Engineer: The target is bacteriohemerythrin from Oscillospiraceae, possibly just one domain of it: MAFSFTKDLETGNVQIDAEHKQLIAAVNALLEACQQGKGRAQLESAINFLADYTKTHFAHEERLQQSCRYPQYEAHKKWHTDFIAQIQQLRDKFLAQGATLLLVGEVNGKTSLLISHIKSADLALAKYLREHEAK

The starting design is an 80-residue minibinder: SQEKLMQFLAVFQFVVGEFGPGDPRAERYLRQFIRAFRRVDVRRMERIFRGLIDHLKRDPGVSRRDLREIEEVYHHLFFN

Where do they meet?

Analyst: Binder helix 1 lies across the target's Cys34 to Arg40 region and the helix running from Leu101 to Ser112. Binder helix 4 reaches target Arg40, Leu101 and Leu102, while helix 2 touches the target's N-terminus. All structures are computed, and each binding change reflects how a prediction model scores the variant's interface, with nothing measured. Every step changes the binder and is compared with the incumbent, the best design so far.

Engineer: Take Gly17 to Ala in helix 1. The glycine grazes target Cys34 through Gly37. What happens?

Analyst: The modelled interaction is about as strong as before, so the incumbent stays. Ala17 rests on target Gln36, but binder Gln13 loses target Gln35 and binder Phe14 loses target Cys34. Gain and losses may cancel.

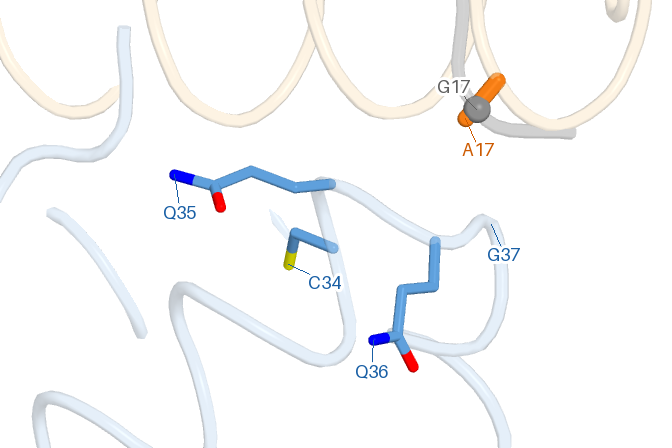
Gly17 to Ala near target Cys34 through Gly37, with the old side chain gray, the new one orange and target residues blue. In every panel, a dashed line is a polar contact in that particular model; the text follows the consensus of the predictions, so the two can differ.

Engineer: And Ile70 to Met, in helix 4? The isoleucine only brushes target Leu101.

Analyst: That is predicted to be harmless, but isn't kept. Methionine makes the same faint contact, suggesting a position at the rim.

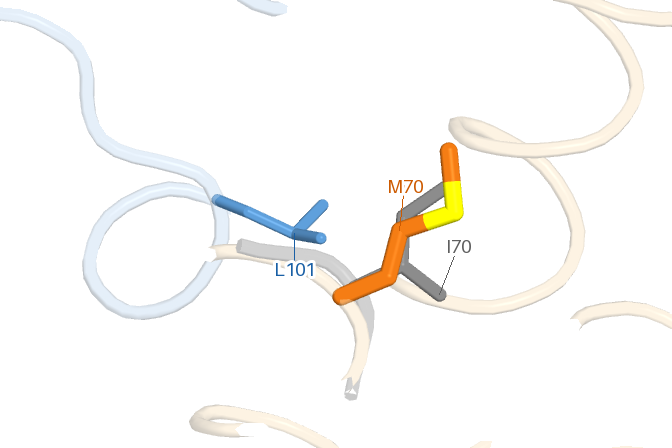
Ile70 to Met beside target Leu101.

Engineer: What about Gln7 to His, Gln13 to Leu and His76 to Met together? Gln7 lies against target Gly105 and Glu106, Gln13 against Gln35, and His76, in helix 4, against Leu102.

Analyst: The set is far inferior by the score and is dropped. Each replacement keeps those partners, but binder Glu18 loses its salt bridge to target Arg40, and binder Phe14 leaves target Gly37. The lost charge pair may matter, though no single change can be blamed.

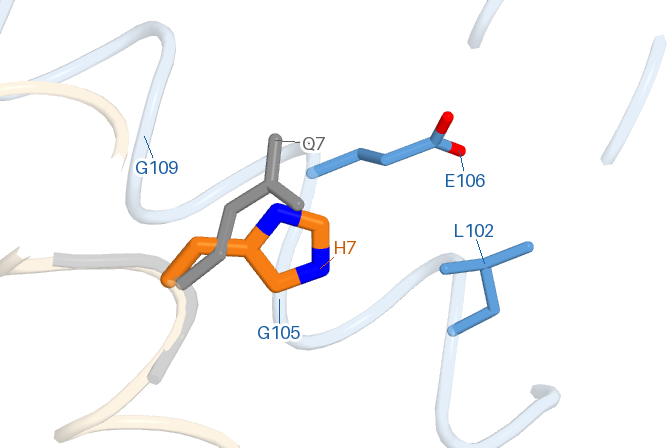
Gln7 to His near target Leu102, Gly105, Glu106 and Gly109.

Engineer: Glu3, early in helix 1, touches target Gly109 and forms a salt bridge with Lys110. How does Glu3 to Tyr fare?

Analyst: The modelled interaction gets weaker, so Glu3 stays. The ring keeps both neighbours and reaches target Leu113, but has no charge to pair with the lysine. Binder Gln7 and Val11 also lose target Glu106 and Leu101, respectively. Added surface apparently can't repay those losses.

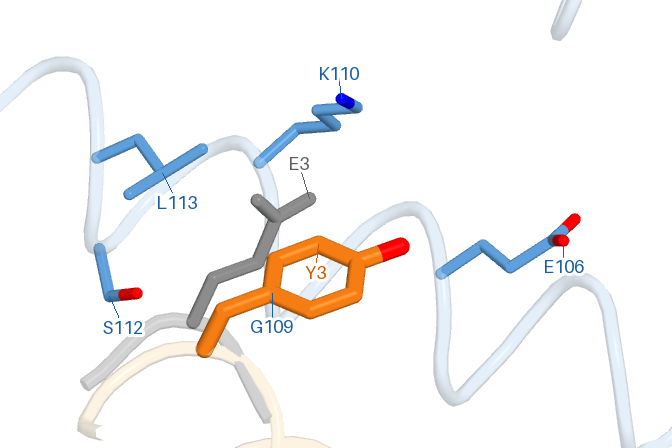
Glu3 to Tyr near target Gly109, Lys110 and Leu113.

Engineer: Consider Gln2 to Asn, Leu9 to Trp and Val11 to Leu, all in helix 1. Gln2 skims target Ser112 and Ser116, Leu9 meets Met1, and Val11 meets Leu101.

Analyst: Together they are predicted to diminish binding sharply, and are discarded. The binder can't be placed reliably, so there are no contacts to interpret. Crowding by the larger side chains at 9 and 11 is only a guess.

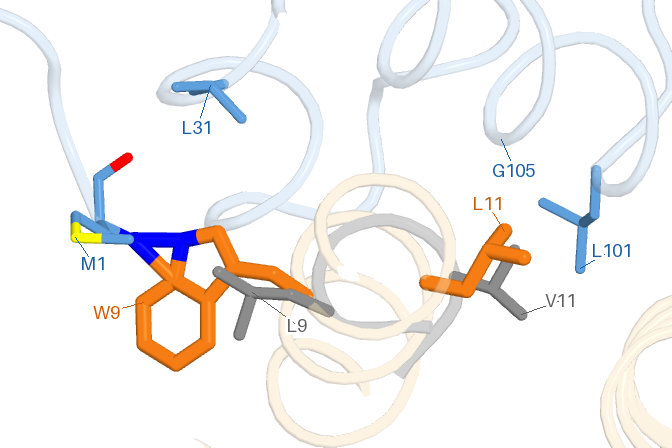
Val11 to Leu and Leu9 to Trp, with target Met1, Leu31, Leu101 and Gly105.

Engineer: How about Arg38 to Gln, Glu69 to Arg and Ile70 to Val? Arg38, in helix 2, grazes target Met1, and Ile70 grazes Leu101. Glu69, in helix 4, pairs with target Arg40, leans on Leu101 and hydrogen-bonds to its backbone.

Analyst: The modelled interaction gets much weaker, and the incumbent stands. Gln38 and Val70 remain marginal, Arg69 finds no lasting partner, and binder Val15 loses target Leu101. Putting a positive charge opposite Arg40 is the likeliest cause, though it isn't isolated.

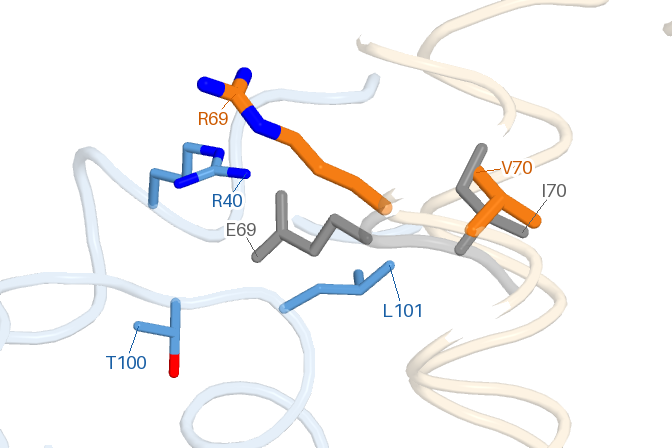
Glu69 to Arg and Ile70 to Val, with target Arg40, Thr100 and Leu101.

Engineer: Phe14, in helix 1, sits among target Cys34, Gly37, Gly39, Arg40 and Leu101. What does Phe14 to Tyr do?

Analyst: By the score it is roughly equal, so Phe14 remains. Tyrosine keeps those contacts and adds a hydrogen bond to Arg40. The site seems to accept a polar group, though this one brings no clear gain.

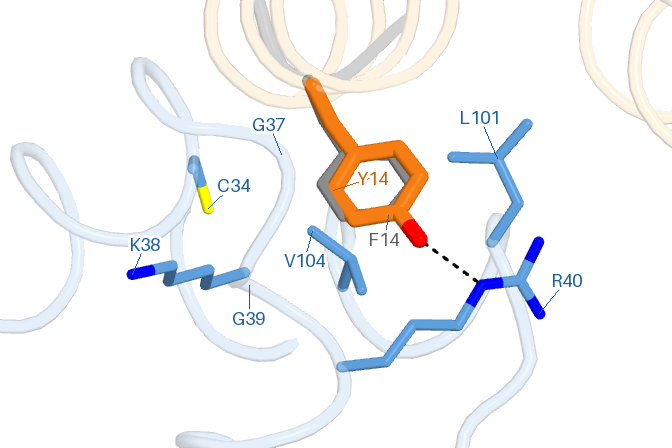
Phe14 to Tyr among target Cys34, Gly37, Gly39, Arg40 and Leu101.

Engineer: Now Met6 to Gln, Gln13 to Leu and His76 to Tyr. Met6, in helix 1, contacts target Phe3, Asn108, Gly109 and Ser112. Gln13 touches target Gln35, and His76 touches Leu102.

Analyst: This combination is predicted to boost binding and becomes the incumbent. Gln6 gives up target Gly109 but hydrogen-bonds with Asn108, including through backbone. Leu13 adds target Leu31, Tyr76 stays on Leu102, and binder Phe14 loses target Gly37. Amide pairing and extra hydrophobic contact are both plausible reasons, but credit can't be divided. Leu13 also appeared in a losing set, so its company matters.

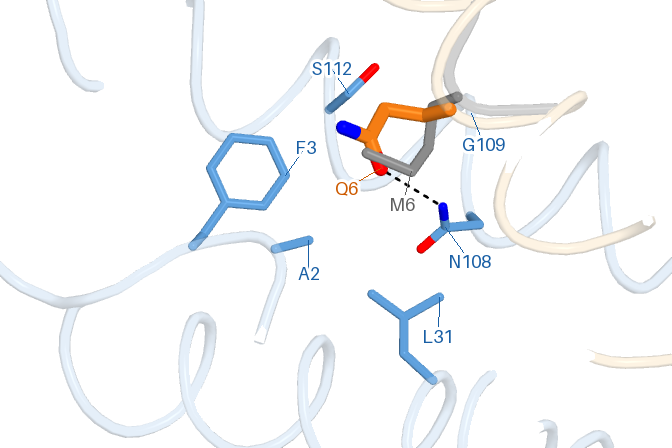
Met6 to Gln near target Phe3, Asn108, Gly109 and Ser112.

Engineer: On that design, take Val11 to Ile, Phe14 to Ile and Glu18 to Asn. Val11 touches target Leu101, Phe14 touches Cys34, Gly39, Arg40, Leu101 and Val104, and Glu18 pairs with Arg40.

Analyst: The trio is predicted to be very harmful and isn't adopted. Ile11 adds target Gly105, but Ile14 loses Arg40, and neutral Asn18 trades the salt bridge for contact with Gly37. Helix 1 letting go of Arg40 could explain it, though the changes aren't separated.

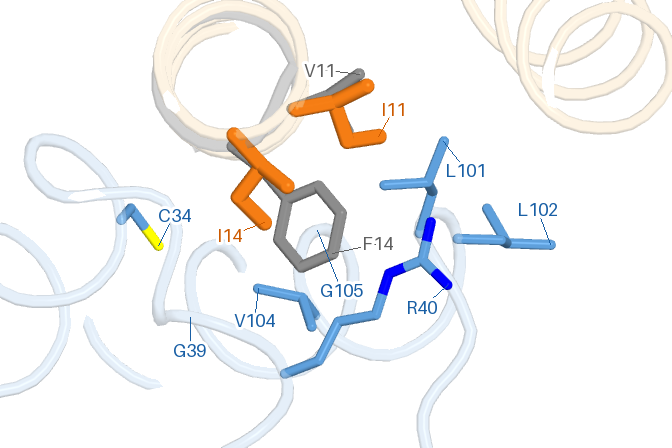
Phe14 to Ile and Val11 to Ile near target Cys34, Arg40, Leu101 and Gly105.

Engineer: Arg64, in helix 4, has no persistent target contact. What comes of Arg64 to Asp?

Analyst: Predicted binding hardly moves, and the incumbent holds. Aspartate finds no partner either, so the charge reversal is probably too remote to matter.

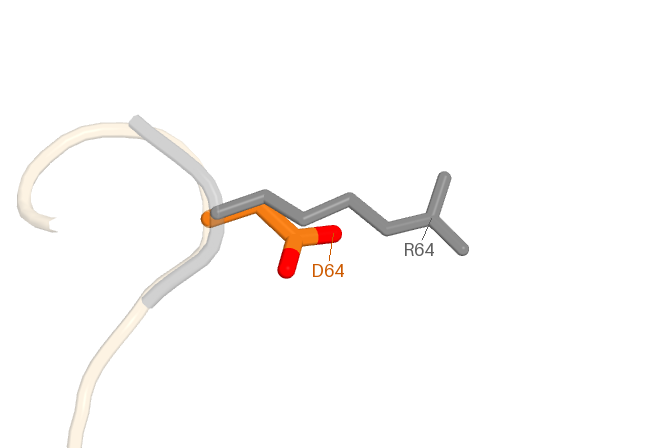
Arg64 to Asp, with no target residue close enough to be drawn.

Engineer: And Ile70 to Trp, at that faint contact with target Leu101?

Analyst: It is about level by the score and isn't retained. Trp70 settles against Leu101, and binder Asp66 gains a salt bridge to target Arg40. Meanwhile binder Val15 loses Leu101 and binder Glu18 loses Arg40, so the contacts look mostly exchanged.

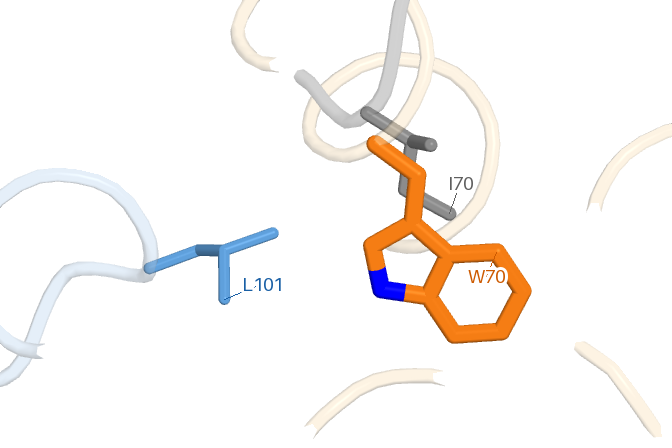
Ile70 to Trp beside target Leu101.

Engineer: What about Phe14 to Arg, replacing the ring between target Cys34, Gly39, Arg40, Leu101 and Val104?

Analyst: Predicted binding drops steeply, so the change is rejected. No trustworthy arrangement of the complex emerges. Repulsion from target Arg40, with Lys38 also nearby, is a reasonable inference.

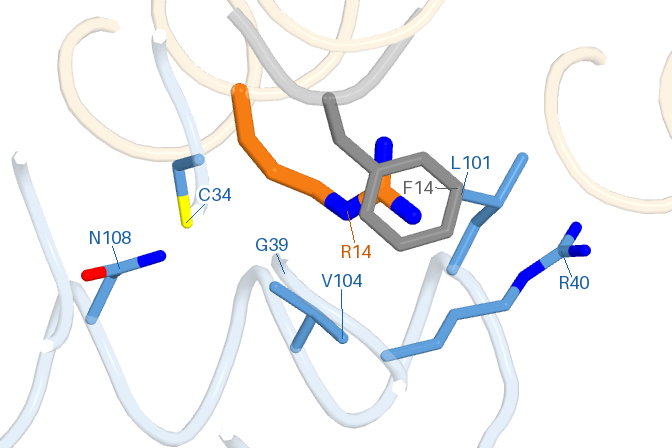
Phe14 to Arg near target Cys34, Gly39, Arg40, Leu101 and Val104.

Engineer: Leu30, in helix 2, has no regular partner on the target. How does Leu30 to Ile compare?

Analyst: The modelled interaction is essentially unchanged, and Leu30 stays. Isoleucine just reaches target Gln35, probably too lightly to count.

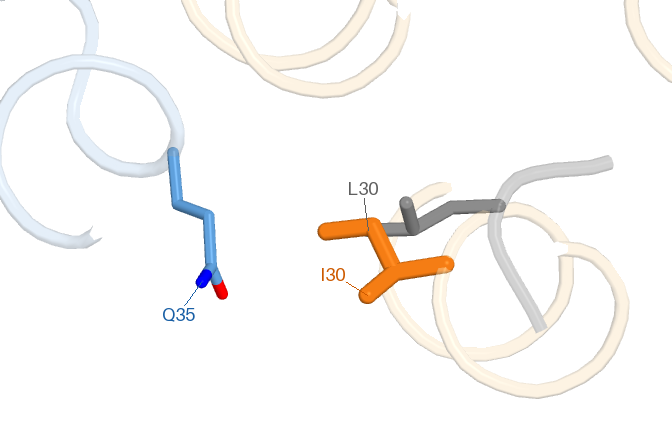
Leu30 to Ile near target Gln35.

Engineer: And Leu30 to Lys, at the same unengaged position?

Analyst: That too is predicted to be harmless and is left behind. Lysine also only grazes target Gln35, so the interface seems indifferent to hydrophobic or charged residues here.

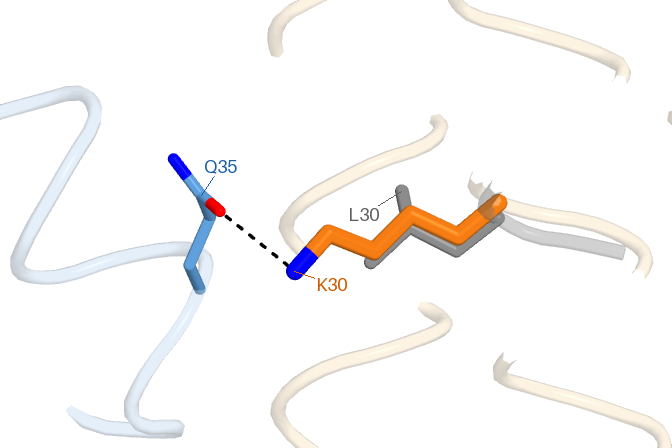
Leu30 to Lys near target Gln35.

Engineer: Take Val11 to Ile, Gly17 to Asp and Glu69 to Ala. Val11 meets target Leu101, Gly17 skirts Cys34 through Gly37, and Glu69 holds Arg40 and Leu101.

Analyst: The variant is greatly inferior by the score and is set aside. Its position on the target is too uncertain to read. Alanine can't make Glu69's salt bridge or side-chain hydrogen bond, but either accompanying change could also contribute.

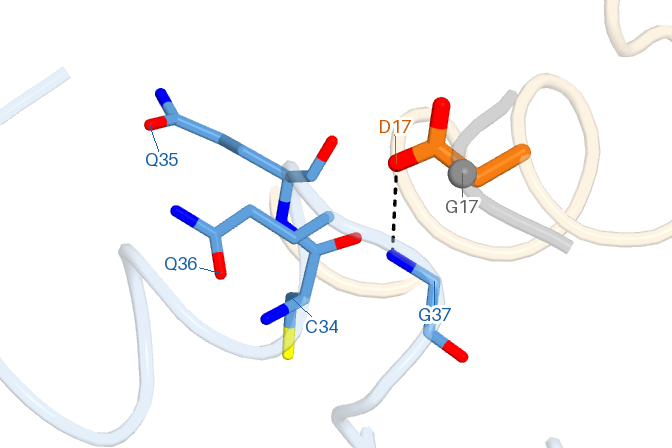
Gly17 to Asp near target Cys34 through Gly37.

Engineer: Val73, in helix 4, nestles against target Leu101 and Leu102. What does Val73 to Ile do?

Analyst: It is predicted to diminish binding greatly, so valine stays. Isoleucine touches the same leucines, and the contacts don't explain the drop. Perhaps the fit leaves no room for another carbon.

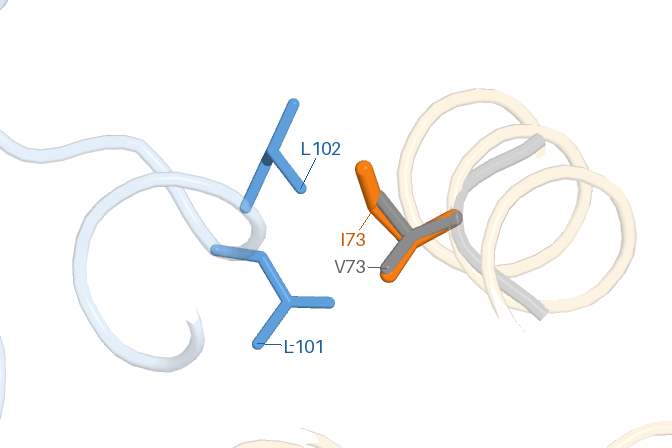
Val73 to Ile against target Leu101 and Leu102.

Engineer: How about Gln6 to Thr, Ala10 to Thr and Val11 to Gln? Gln6 hydrogen-bonds with target Asn108 and touches Phe3 and Ser112. Ala10 lies on Asn108, and Val11 on Leu101.

Analyst: The modelled interaction gets weaker, and the incumbent remains. Yet new hydrogen bonds appear: Thr6 to target Ser112, Thr10 to Asn108, and Gln11 to the backbone of Leu101 and Leu102. They may not repay losing Gln6's bonds and burying polar groups beside hydrophobic residues, but the cause is unresolved.

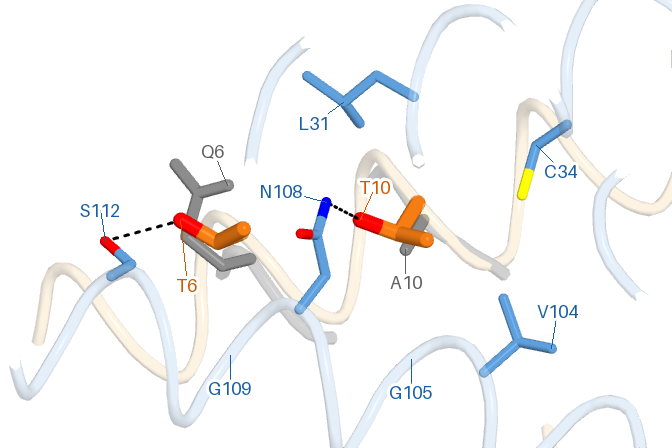
Gln6 to Thr and Ala10 to Thr near target Leu31, Val104, Asn108 and Ser112.

Engineer: And Phe14 to Glu, where the ring contacts target Cys34, Gly39, Arg40, Leu101 and Val104?

Analyst: This is superior by the score and becomes the incumbent. Glu14 keeps target Cys34, Gly39 and Leu101, adds Gly37 and hydrogen-bonds to the Gly39 backbone. Binder Leu13 gains target Cys34, while binder Gln6 loses target Phe3. Glu14 loses Val104 and Arg40, forming no salt bridge, so the backbone bond and a generally positive neighbourhood are the likely reasons. That fits arginine faring badly and the neutral replacements bringing no gain.

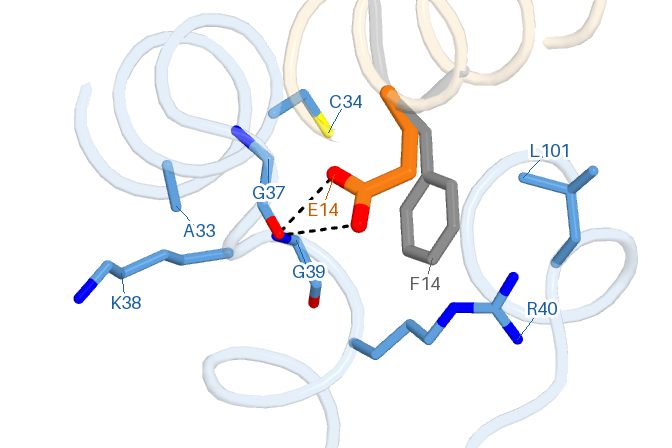
Phe14 to Glu near target Cys34, Gly37, Lys38, Gly39, Arg40 and Leu101.

Engineer: Ile34, in helix 2, rests on target Phe3. What about Ile34 to Met?

Analyst: Predicted binding stays about the same, and Ile34 is retained. Methionine leaves Phe3 and merely brushes target Met1, suggesting this edge contact contributes little.

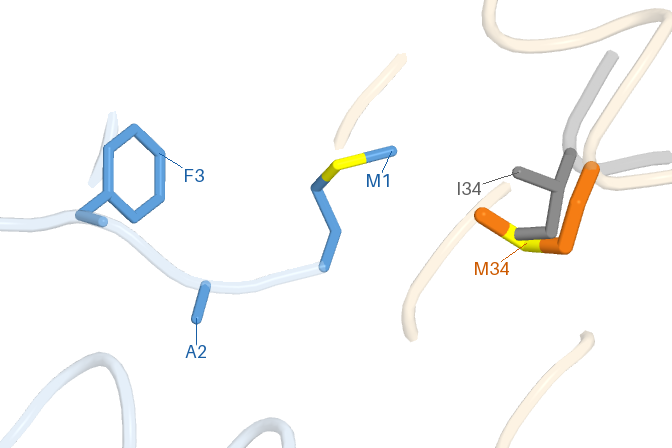
Ile34 to Met near target Met1, Ala2 and Phe3.

Engineer: Which design is best overall?

Analyst: The one carrying Met6 to Gln, Gln13 to Leu, Phe14 to Glu and His76 to Tyr: SQEKLQQFLAVFLEVVGEFGPGDPRAERYLRQFIRAFRRVDVRRMERIFRGLIDHLKRDPGVSRRDLREIEEVYHYLFFN

It is superior to the start by the score, and its interface is confidently predicted.

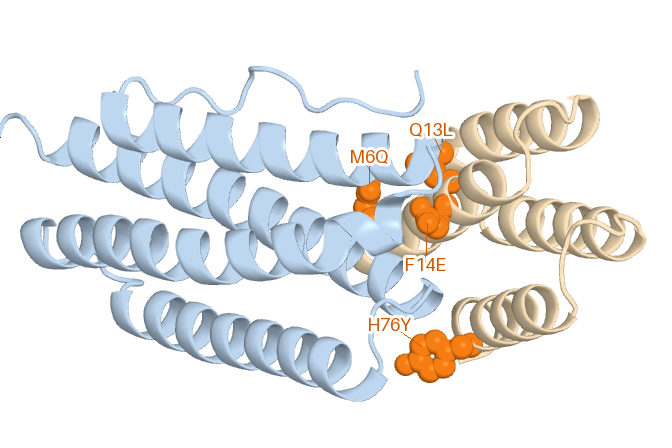
The final complex, with the target pale blue, the binder pale orange and side chains that differ from the start as orange spheres.

Engineer: So what does this target want from a binder?

Analyst: The predictions favor acidic side chains facing its positive regions: binder Glu3 at target Lys110, Glu18 and Glu69 at Arg40, and Glu14 at the Gly39 backbone. Glu3 and Glu14 are supported by single changes, the others only by combinations.

They also favor compact hydrophobic residues against target Leu101 and Leu102, especially binder Val73, and probably Val11, whose replacements all came in losing sets. Binder Gln6 at target Asn108, Leu13 at Cys34 and Gln35, and Tyr76 at Leu102 are predicted to help as a group. Binder positions 30, 34, 64 and 70 tolerate the single changes tried, as does alanine at 17.

Avoid positive charge near target Arg40, removing the acids that form salt bridges, and enlarging Val73. Extra contacts or hydrogen bonds don't by themselves mean stronger predicted binding.